# Nanobody substitutions against a Fibrobacter cysteine-rich secretory protein family protein

The target is a cysteine-rich secretory protein family protein from Fibrobacter; the sequence used may be one domain of it.

Target sequence: MEPLTLAPEEKQTCTDKQAGDDLAENKAHGHFGACGEGAQNSGPNFNTSWRKTAIEVSDAYLKMMWEDEKALVTSGERDPNKDEDYSYIGHYLNMKGNYKTVACGITLSEDGKKGWFNVNFFRK

Starting nanobody sequence: DVQLVESGGGLVQAGGSLRLSCAASGFTFKLYAMYWGRQAPGKGREWVSGIYSVSGYPAYASSVKGRFTISRDNAKNTLYLQMNNLKPEDTALYYCVKAKKSSDFDGENPDNYDYWGQGTQVTVSS

Predicted starting complex, target first:
Amino acid sequence: MEPLTLAPEEKQTCTDKQAGDDLAENKAHGHFGACGEGAQNSGPNFNTSWRKTAIEVSDAYLKMMWEDEKALVTSGERDPNKDEDYSYIGHYLNMKGNYKTVACGITLSEDGKKGWFNVNFFRK
Amino acid sequence: DVQLVESGGGLVQAGGSLRLSCAASGFTFKLYAMYWGRQAPGKGREWVSGIYSVSGYPAYASSVKGRFTISRDNAKNTLYLQMNNLKPEDTALYYCVKAKKSSDFDGENPDNYDYWGQGTQVTVSS
């Protein structure tokens, strides 16, 4: 996988706000496109009790989205060309896609016990 | 057919330990995240712990963190839960779950519960 670089700061700020809007409505991808992204991975309603920092949350999500879903594809268990398999491997397909920059956004609920994680992929 | 068979439950005194096992068949075990859930008398189902496939990340509910350890043996298609320092409130039917998607690592999405076993009873006396 070619490395993605960070999107400009305004895209980072937009992605943070978008995660907050999705959390408030409890709807994954509920504001898709608001930051100009071409694709989005989402970690909705994560529990803060076992991961305490934004870095720990993002690292865990990105590793699981890439490694675990890639294994489903490379083993032949799921087919990237079958629409019905997207619910199993869609995060990996977005990360593998033809994108150049990425922004990650995290927002916590008001009581701090839950959060929302969005990854926005941009072609520029 | 997917089959998940739990074992290792029983009666134990508070402060004691048990090790649960879940034998899995009918799917490629190593490729899927697995959970432990439990259901106490008169209560709904509760996610207890999860472990992801390749990444191997474990996750725990706050009520069990530090006392329970989830693990898997992909060569034996077996999921484990080591339960230490057991408390009466841990009394429940414990069941293992095959998840659909790895990214729901704290079990909050009920649609991600693909298959689950019938469970094994754990009873902790005071």
């Amino acid at each position: 996988m070619e490395p993605l670089t960070l999107a400009p700061e305004e895209k980072q700020t937009c992605t943070d706000k978008q995660a907050g809007d999705d959390l408030a409505e409890n709807k994954a991808h509920g504001h898709f496109g608001a930051c100009g992204e071409g694709a989005q991975n989402s970690g909705p309603n994560f529990n803060t009790s076992w991961r305490k920092t934004a870095i720990e949350v993002s690292d865990a999500y990105l590793k699981m989205m890439w490694e675990d879903e890639k294994a489903l594809v490379t083993s032949g268990e799921r087919d990237p060309n079958k629409d019905e398999d997207y619910s199993y491997i869609g995060h990996y397909l977005n990360m593998k896609g033809n994108y150049k920059t990425v922004a990650c956004g995290i927002t916590l609920s008001e009581d701090g016990k839950k959060g929302w994680f969005n990854v926005n992929f941009f072609r520029k | 057919d997917v089959q998940l068979v739990e074992s290792g439950g029983g009666l134990v005194q508070a402060g004691g330990s048990l090790r649960l096992s879940c034998a899995a068949s009918g799917f490629t075990f190593k490729l899927y995240a697995m959970y432990w859930g439990r259901q106490a008398p008169g209560k709904g189902r509760e996610w207890v712990s999860g472990i992801y496939s390749v990444s191997g990340y474990p996750a725990y509910a706050s009520s069990v963190k530090g006392r329970f350890t989830i693990s898997r043996d992909n060569a034996k298609n077996t999921l484990y839960l080591q339960m230490n320092n057991l408390k009466p409130e841990d009394t429940a039917l414990y069941y293992c779950v095959k998840a659909k998607k790895s990214s729901d690592f704290d079990g909050e999405n009920p649609d991600n519960y693909d298959y689950w076993g019938q469970g094994t009873q754990v009873t902790v006396s005071s």

Residues are numbered sequentially along each chain. Every structure and every binding effect below is computed, not measured, and any of them could be mistaken.

## 1. Tyrosine 32, tyrosine 52 and serine 53

What happens when the starting nanobody takes three substitutions together: tyrosine 32 to leucine in CDR1, and tyrosine 52 to isoleucine and serine 53 to arginine in CDR2? Two aromatic rings give way to aliphatic chains, and a small polar residue becomes long and positive.

Result: the trio is predicted to impair binding, so the starting nanobody remains the working design. The model finds no dependable placement for these residues before or after, so contacts cannot explain the drop or divide the blame.

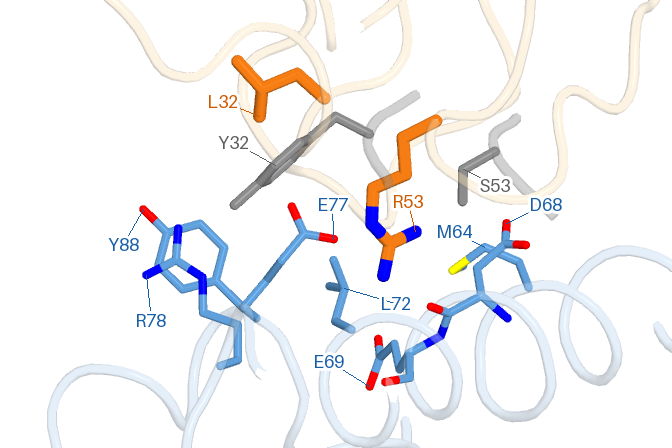
Tyrosine 32 to leucine and serine 53 to arginine, with the old side chains in gray, the new ones in orange and target residues including Asp68, Leu72, Glu77 and Tyr88 in blue. Only one of the repeated predictions is pictured each time, with dashes for its possible hydrogen bonds; the description keeps to bonds found in a majority of the models.

## 2. Aspartate 104

Asp104 lies in CDR3, the longest of the three loops. Does the working design gain or lose from aspartate 104 to serine, which removes a negative charge and leaves a small polar group?

Result: predicted affinity falls. Asp104 has no reliably modelled partner on the target, and neither does Ser104, so the reason stays open. The starting nanobody is still the one to build on.

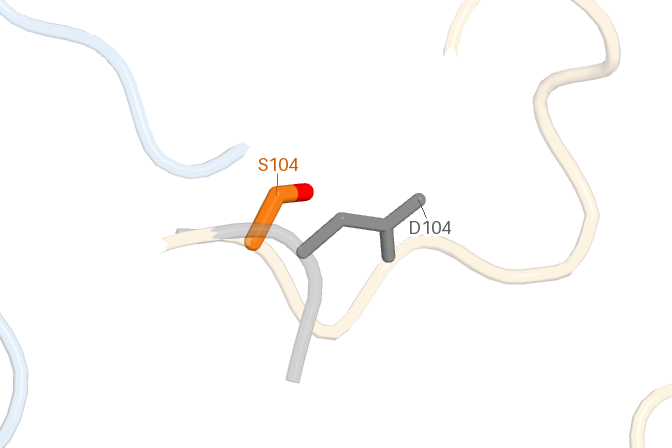
Aspartate 104 to serine, with no target residue close enough to be drawn.

## 3. Serine 53 alone

Serine 53 to arginine returns, this time without the two tyrosine changes. How does it fare by itself?

Result: it is disfavored by the calculation, and the working design does not change. Arginine at 53 is therefore unfavorable in its own right here, although the first design's other two substitutions remain unjudged. No trustworthy contacts are available to say why.

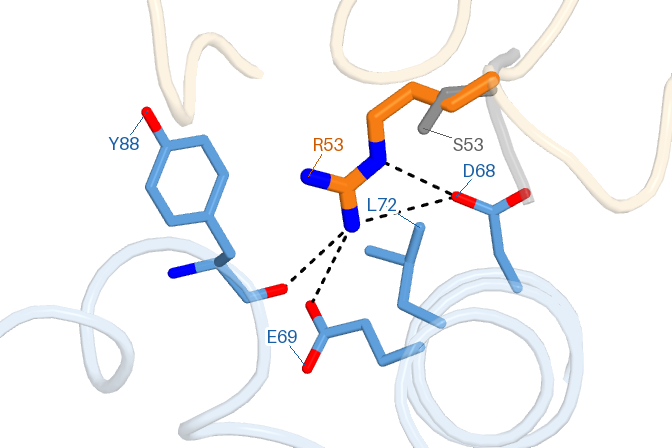
Serine 53 to arginine, with the old binder laid onto the new pose and target residues Asp68, Glu69, Leu72 and Tyr88 drawn.

## 4. Tyrosine 32, tyrosine 57 and serine 103

This design spreads its substitutions over all three loops: tyrosine 32 to arginine in CDR1, tyrosine 57 to alanine in CDR2, and serine 103 to arginine in CDR3. Can two added positive charges make up for two lost rings?

Result: computed binding goes down, and the starting nanobody stays in place. The three changes cannot be separated, and the modelled positions are too uncertain to show what each side chain meets.

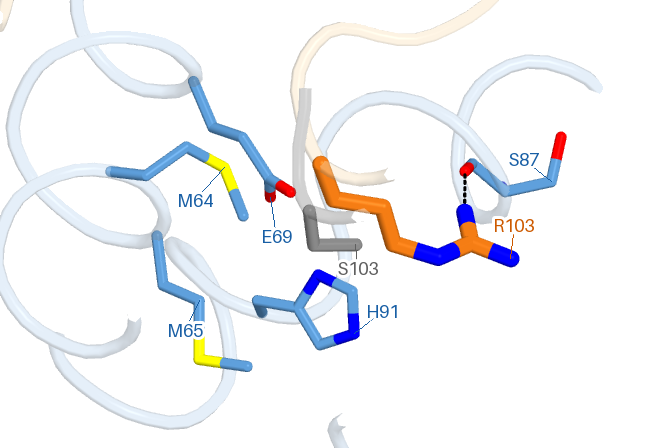
Serine 103 to arginine, near target residues Met64, Met65, Glu69, Ser87 and His91.

## 5. Tyrosine 32, serine 55 and aspartate 106

Now tyrosine 32 becomes lysine in CDR1, serine 55 becomes glycine in CDR2, and aspartate 106 becomes glutamate in CDR3. The last keeps its negative charge but lengthens the side chain. Is this gentler mixture tolerated?

Result: it is predicted to destabilize the complex, and it is not carried forward. With no firm placement for any of the three, the loss belongs to the group.

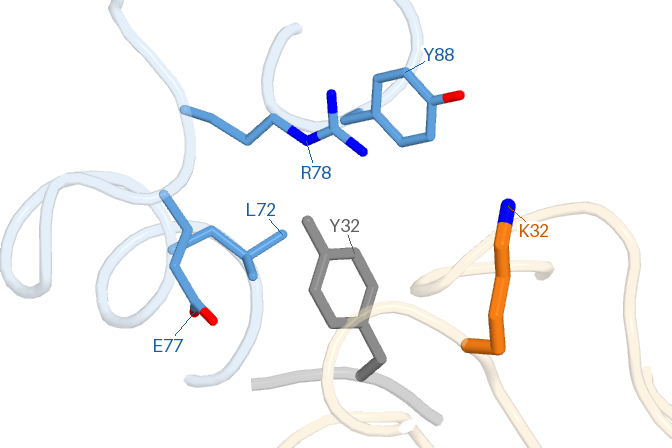
Tyrosine 32 to lysine, near target residues Leu72, Glu77, Arg78 and Tyr88.

## 6. Serine 102

Serine 102 to glycine, in CDR3, removes a small hydroxyl-bearing side chain and gives the backbone more freedom. Does so small a change register?

Result: it does, and predicted affinity falls. The working design keeps Ser102. Its contacts are not resolved well enough to tell whether the hydroxyl or the stiffer backbone matters.

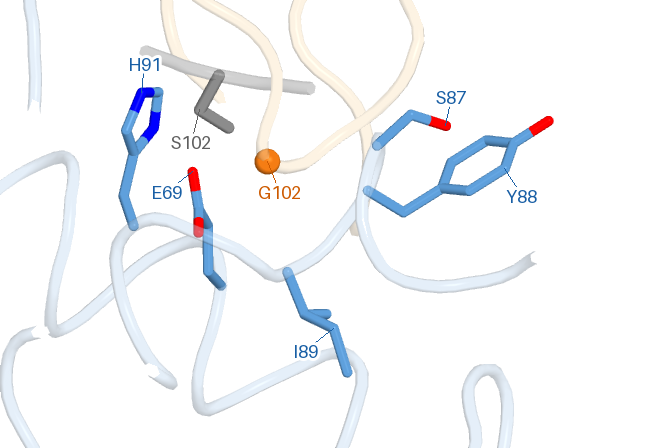
Serine 102 to glycine, with the old binder laid onto the new pose and target residues including Glu69, Ser87, Tyr88 and His91 drawn.

## 7. Leucine 31

Leu31 is a greasy residue in CDR1. What does leucine 31 to glycine do, taking the whole side chain away?

Result: the substitution is predicted to impair binding, and leucine stays. Losing hydrophobic bulk may contribute, but the model shows no dependable contact that would confirm it.

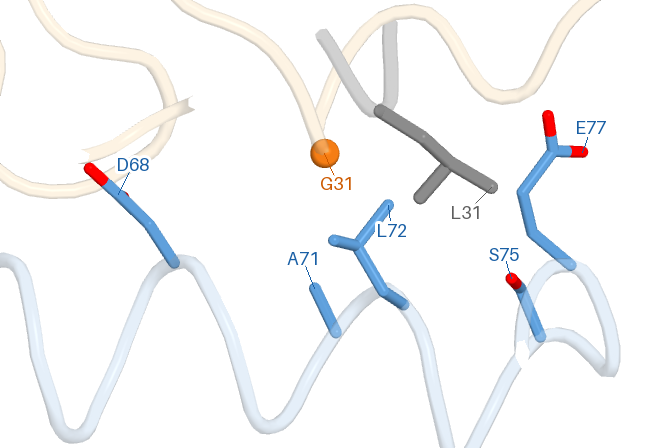
Leucine 31 to glycine, near target residues Asp68, Ala71, Leu72, Ser75 and Glu77.

## 8. Lysine 100, serine 102 and phenylalanine 105

Three CDR3 positions change at once: lysine 100 to arginine, serine 102 to arginine, and phenylalanine 105 to methionine. Charge is kept at the first and added at the second, while the third trades a ring for a flexible chain. Does the loop benefit?

Result: the calculation disfavors this combination, and the starting nanobody is retained. The contacts are unresolved, and nothing here isolates one substitution from the others.

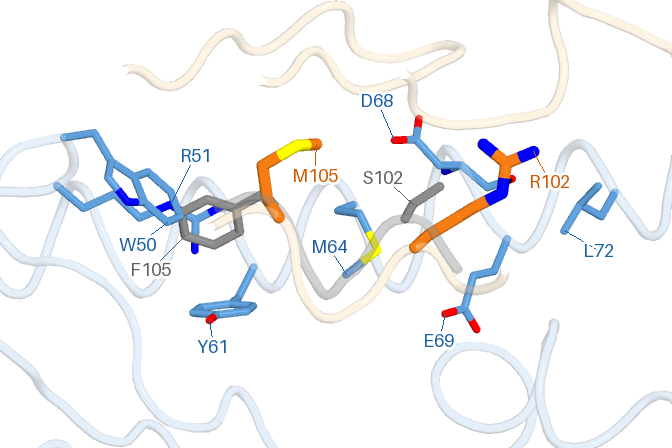
Serine 102 to arginine and phenylalanine 105 to methionine, near target residues including Trp50, Tyr61, Met64 and Asp68.

## 9. Leucine 31, serine 102 and serine 103

Suppose CDR3 becomes greasier, with serine 102 to methionine and serine 103 to leucine, while CDR1 becomes more polar through leucine 31 to histidine. Is that a good exchange?

Result: computed binding goes down again, and the working design is unchanged. The model does not place these side chains securely, so the cost cannot be assigned to either loop.

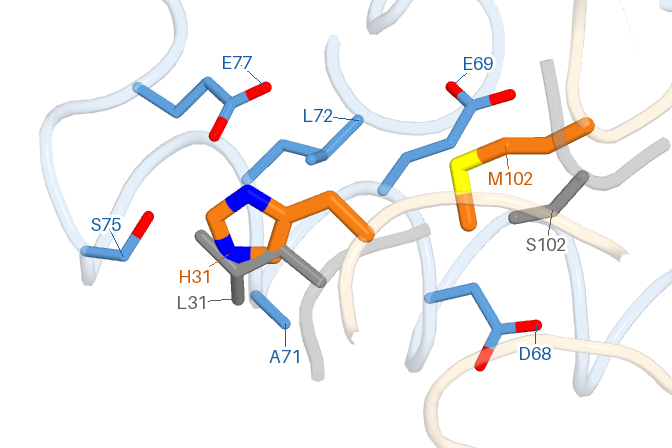
Leucine 31 to histidine and serine 102 to methionine, near target residues including Asp68, Leu72, Ser75 and Glu77.

## 10. Leucine 31, conservatively

Leucine 31 to methionine keeps the residue hydrophobic and of similar size, but makes it more flexible. Is that close enough?

Result: not by this prediction, which has the complex destabilized. Leu31 stays in the working design. Hydrophobicity alone evidently does not satisfy this position, though no clear contact shows what else it needs.

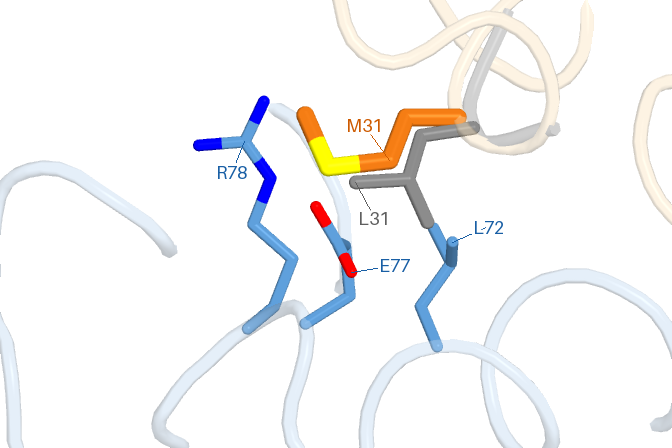
Leucine 31 to methionine, with the old binder laid onto the new pose and target residues Leu72, Glu77 and Arg78 drawn.

## 11. Proline 58

Pro58 sits near the end of CDR2. Proline 58 to isoleucine replaces a rigid ring with a branched hydrophobic chain. What follows?

Result: predicted affinity rises by a large margin, and the isoleucine design becomes the working design. Ile58 itself only grazes the target's Trp50 and Arg51. Such slight contact does not explain so large a gain.

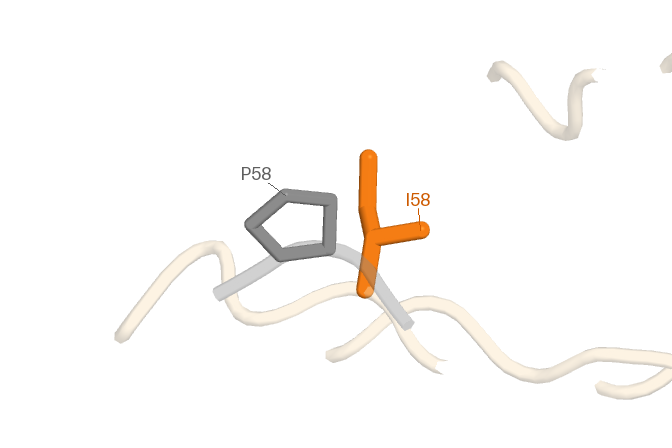
Proline 58 to isoleucine, with no target residue close enough to be drawn.

## 12. Tyrosine 32, serine 53 and valine 54

On the Ile58 background, tyrosine 32 becomes asparagine in CDR1, while serine 53 becomes lysine and valine 54 becomes histidine in CDR2. Can more polar loops hold on?

Result: the trio is predicted to destabilize the complex severely, and it is dropped. In the working design, Tyr32 lies against the target's Leu72, Glu77 and Tyr88 and hydrogen-bonds to Glu77 and Arg78. Val54 rests on Glu67 and Asp68, and its backbone hydrogen-bonds to Asp68; Ser53 makes only light contact with Asp68. None of the replacements is dependably placed. Loss of the tyrosine's broad contact may matter, but the three changes came together.

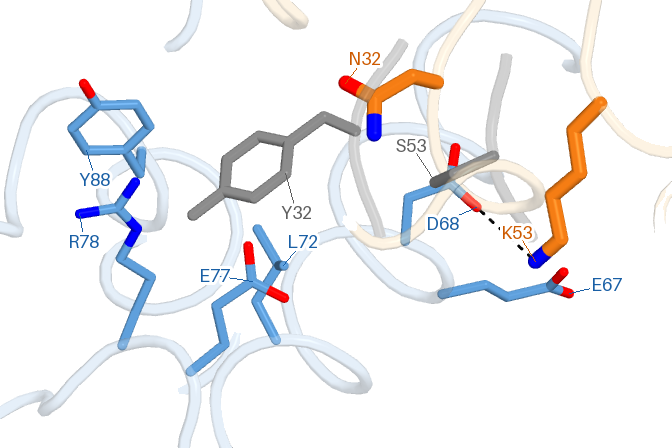
Tyrosine 32 to asparagine and serine 53 to lysine, near target residues including Glu67, Asp68, Leu72, Glu77 and Tyr88.

## 13. Lysine 101

Lysine 101 to tyrosine, in CDR3, exchanges a flexible positive chain for an aromatic ring. Which suits the target better?

Result: the tyrosine is predicted to improve binding, and it joins Ile58 in the working design. Lys101 lies against the target's Ser87 and His91; Tyr101 covers Ser87 and Tyr88 instead. A likely reason is that an aromatic ring pairs well with Tyr88. Elsewhere contacts shift both ways: Phe105 gains Ala60, while the Lys65 side chain loses a hydrogen bond to the backbone of Ser49.

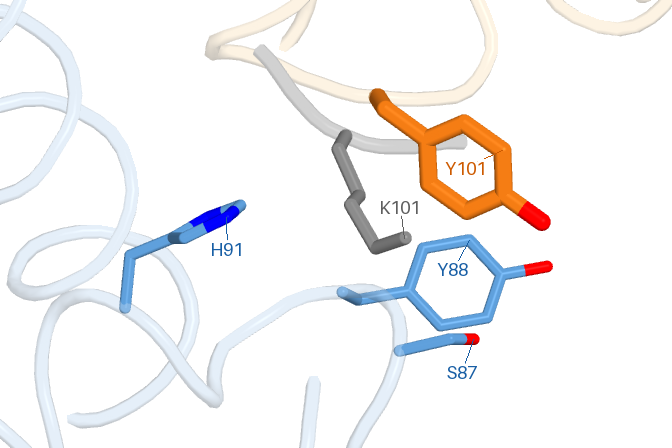
Lysine 101 to tyrosine, near target residues Ser87, Tyr88 and His91.

## 14. Threonine 28

Thr28 is at the start of CDR1. Threonine 28 to isoleucine keeps a branched shape but gives up the hydroxyl. Is the extra grease worth it?

Result: the calculation disfavors it, and threonine stays. Thr28 hydrogen-bonds to the target's Glu77, whereas Ile28 merely rests against it. A hydrophobic chain is probably a poorer partner for a charged acid.

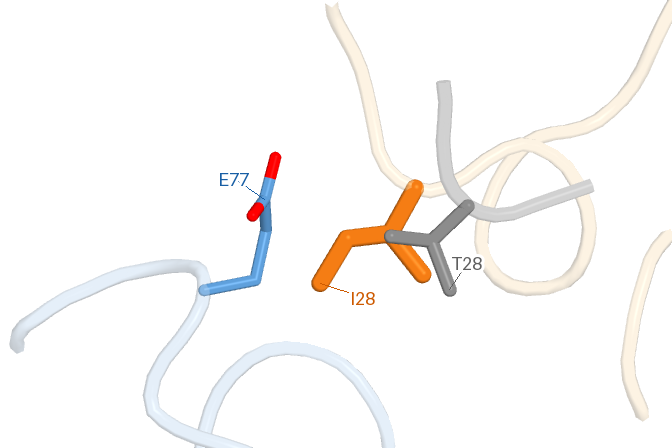
Threonine 28 to isoleucine, beside target residue Glu77.

## 15. Glutamate 108

Glu108 sits late in CDR3. How much is lost when glutamate 108 becomes valine, uncharged and hydrophobic?

Result: almost nothing, since predicted affinity is about level. The working design keeps glutamate. Glu108 hydrogen-bonds to the target's Asn47 and forms a salt bridge with Lys114; Val108 packs against Asn45 instead. Elsewhere, Ser102 gains a hydrogen bond to Glu69 as Ser103 loses one to His91. These exchanges may roughly cancel.

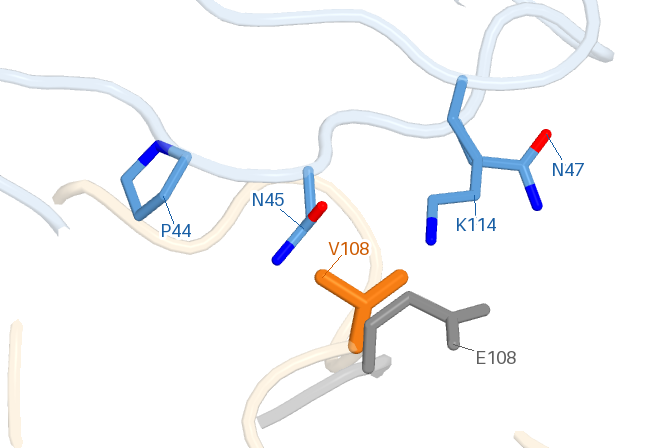
Glutamate 108 to valine, near target residues Pro44, Asn45, Asn47 and Lys114.

## 16. Serine 103, aspartate 104 and glycine 107

Three more CDR3 substitutions arrive together: serine 103 to isoleucine, aspartate 104 to valine, and glycine 107 to proline. Does a greasier, stiffer loop suit the target?

Result: the combination is favored by the calculation, and all three are carried forward. Ser103 touches Met65 and hydrogen-bonds to His91; Ile103 gives up that bond to pack against Tyr61, Met64 and Met65. Val104 only brushes Tyr61, and Pro107 rests on Asn47, where Asp104 and Gly107 have no steady contact. Added hydrophobic surface is a plausible reason, but the three shares cannot be separated.

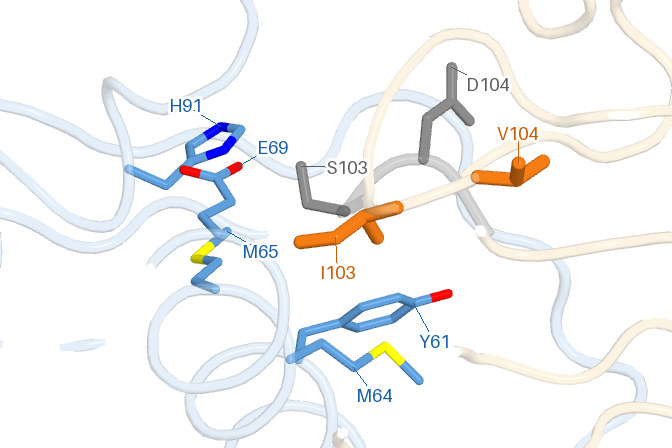
Serine 103 to isoleucine and aspartate 104 to valine, near target residues Tyr61, Met64, Met65, Glu69 and His91.

## 17. Tyrosine 52

Tyrosine 52 to serine, in the middle of CDR2, keeps a hydroxyl but discards the ring. Is the ring needed?

Result: it appears so, because computed binding goes down sharply, and Tyr52 is kept. The tyrosine packs against the target's Met64, while Ser52 has no dependable placement. Serine is probably too small to replace that hydrophobic contact.

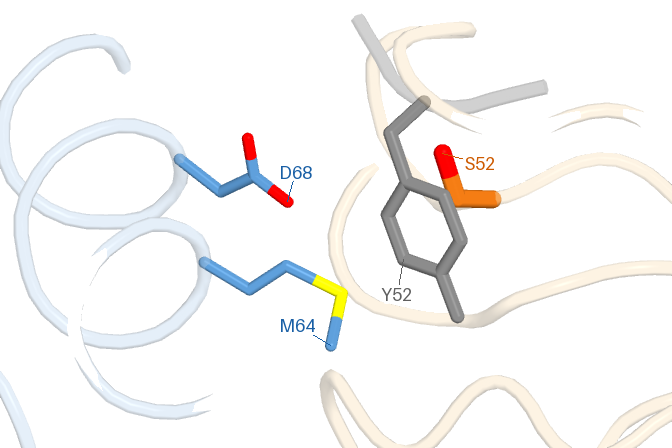
Tyrosine 52 to serine, near target residues Met64 and Asp68.

## 18. Tyrosine 32 to arginine, alone

Arginine at 32 appeared earlier beside two other changes in the starting nanobody. What does tyrosine 32 to arginine do alone in the present working design?

Result: it is predicted to stabilize the complex, and it becomes part of the working design. Tyr32 packs on the target's Leu72 and Glu77 and hydrogen-bonds to Glu77; Arg32 trades these for a salt bridge with Glu77. Opposite charges offer a reasonable explanation, even though Leu31 loses contact with Ser75 and Ala59 with Trp50.

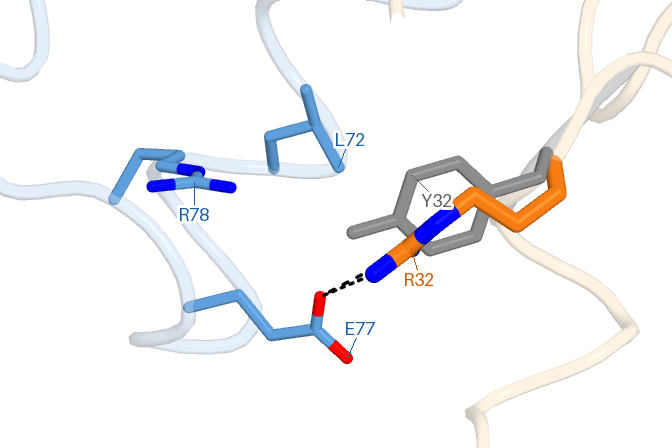
Tyrosine 32 to arginine, near target residues Leu72, Glu77 and Arg78.

## The best design and what this target wants

The last design is the overall best, and its predicted binding is far stronger than the starting nanobody's. It carries Arg32, Ile58, Tyr101, Ile103, Val104 and Pro107.

Final nanobody sequence: DVQLVESGGGLVQAGGSLRLSCAASGFTFKLRAMYWGRQAPGKGREWVSGIYSVSGYIAYASSVKGRFTISRDNAKNTLYLQMNNLKPEDTALYYCVKAKYSIVFDPENPDNYDYWGQGTQVTVSS

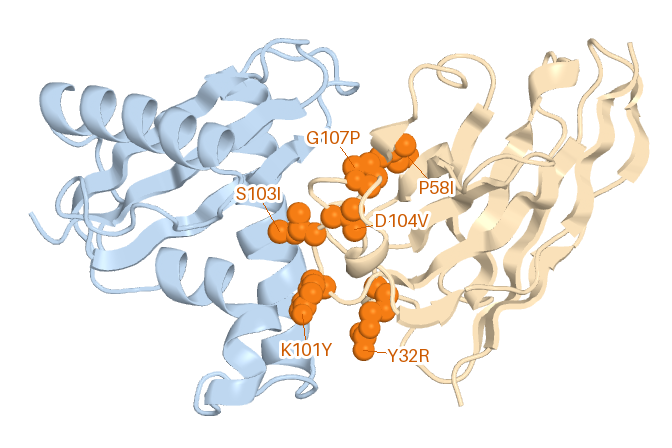
The whole final complex, with the target in pale blue, the binder in pale orange and the side chains that differ from the start as orange spheres.

The predictions favor a binder that meets this target's acidic helical edge with polar or positive groups in CDR1. Thr28 and Arg32 both engage Glu77, and isoleucine at 28 is disfavored. Arginine at 32 helps alone in the improved design, but not in its earlier combination, so context may matter. Leu31 packs on Ala71, Leu72 and Glu77; neither glycine nor methionine replaces it well.

In CDR2, the predictions favor a ring at Tyr52 against Met64, and isoleucine over proline at 58. Ser53 and Ser55 hydrogen-bond to Asp68. Despite that acid, arginine at 53 is disfavored even alone, so adding positive charge is not a general remedy.

In CDR3, hydrophobic and aromatic groups carry much of the contact: Tyr101 on Ser87 and Tyr88, Ile103 on Tyr61, Met64 and Met65, and Phe105 in a broad patch including Phe46 and Phe117. Ile103's benefit is known only alongside Val104 and Pro107. Asp106 pairs with Lys114, while position 108 tolerates either glutamate or valine. Ser102 is best left alone, since even glycine is predicted to cost affinity.

What to avoid, then, is stripping the ring from 52, the leucine from 31 or the hydroxyl from 28. The earliest designs deserve the most caution, because their contacts were never reliably resolved.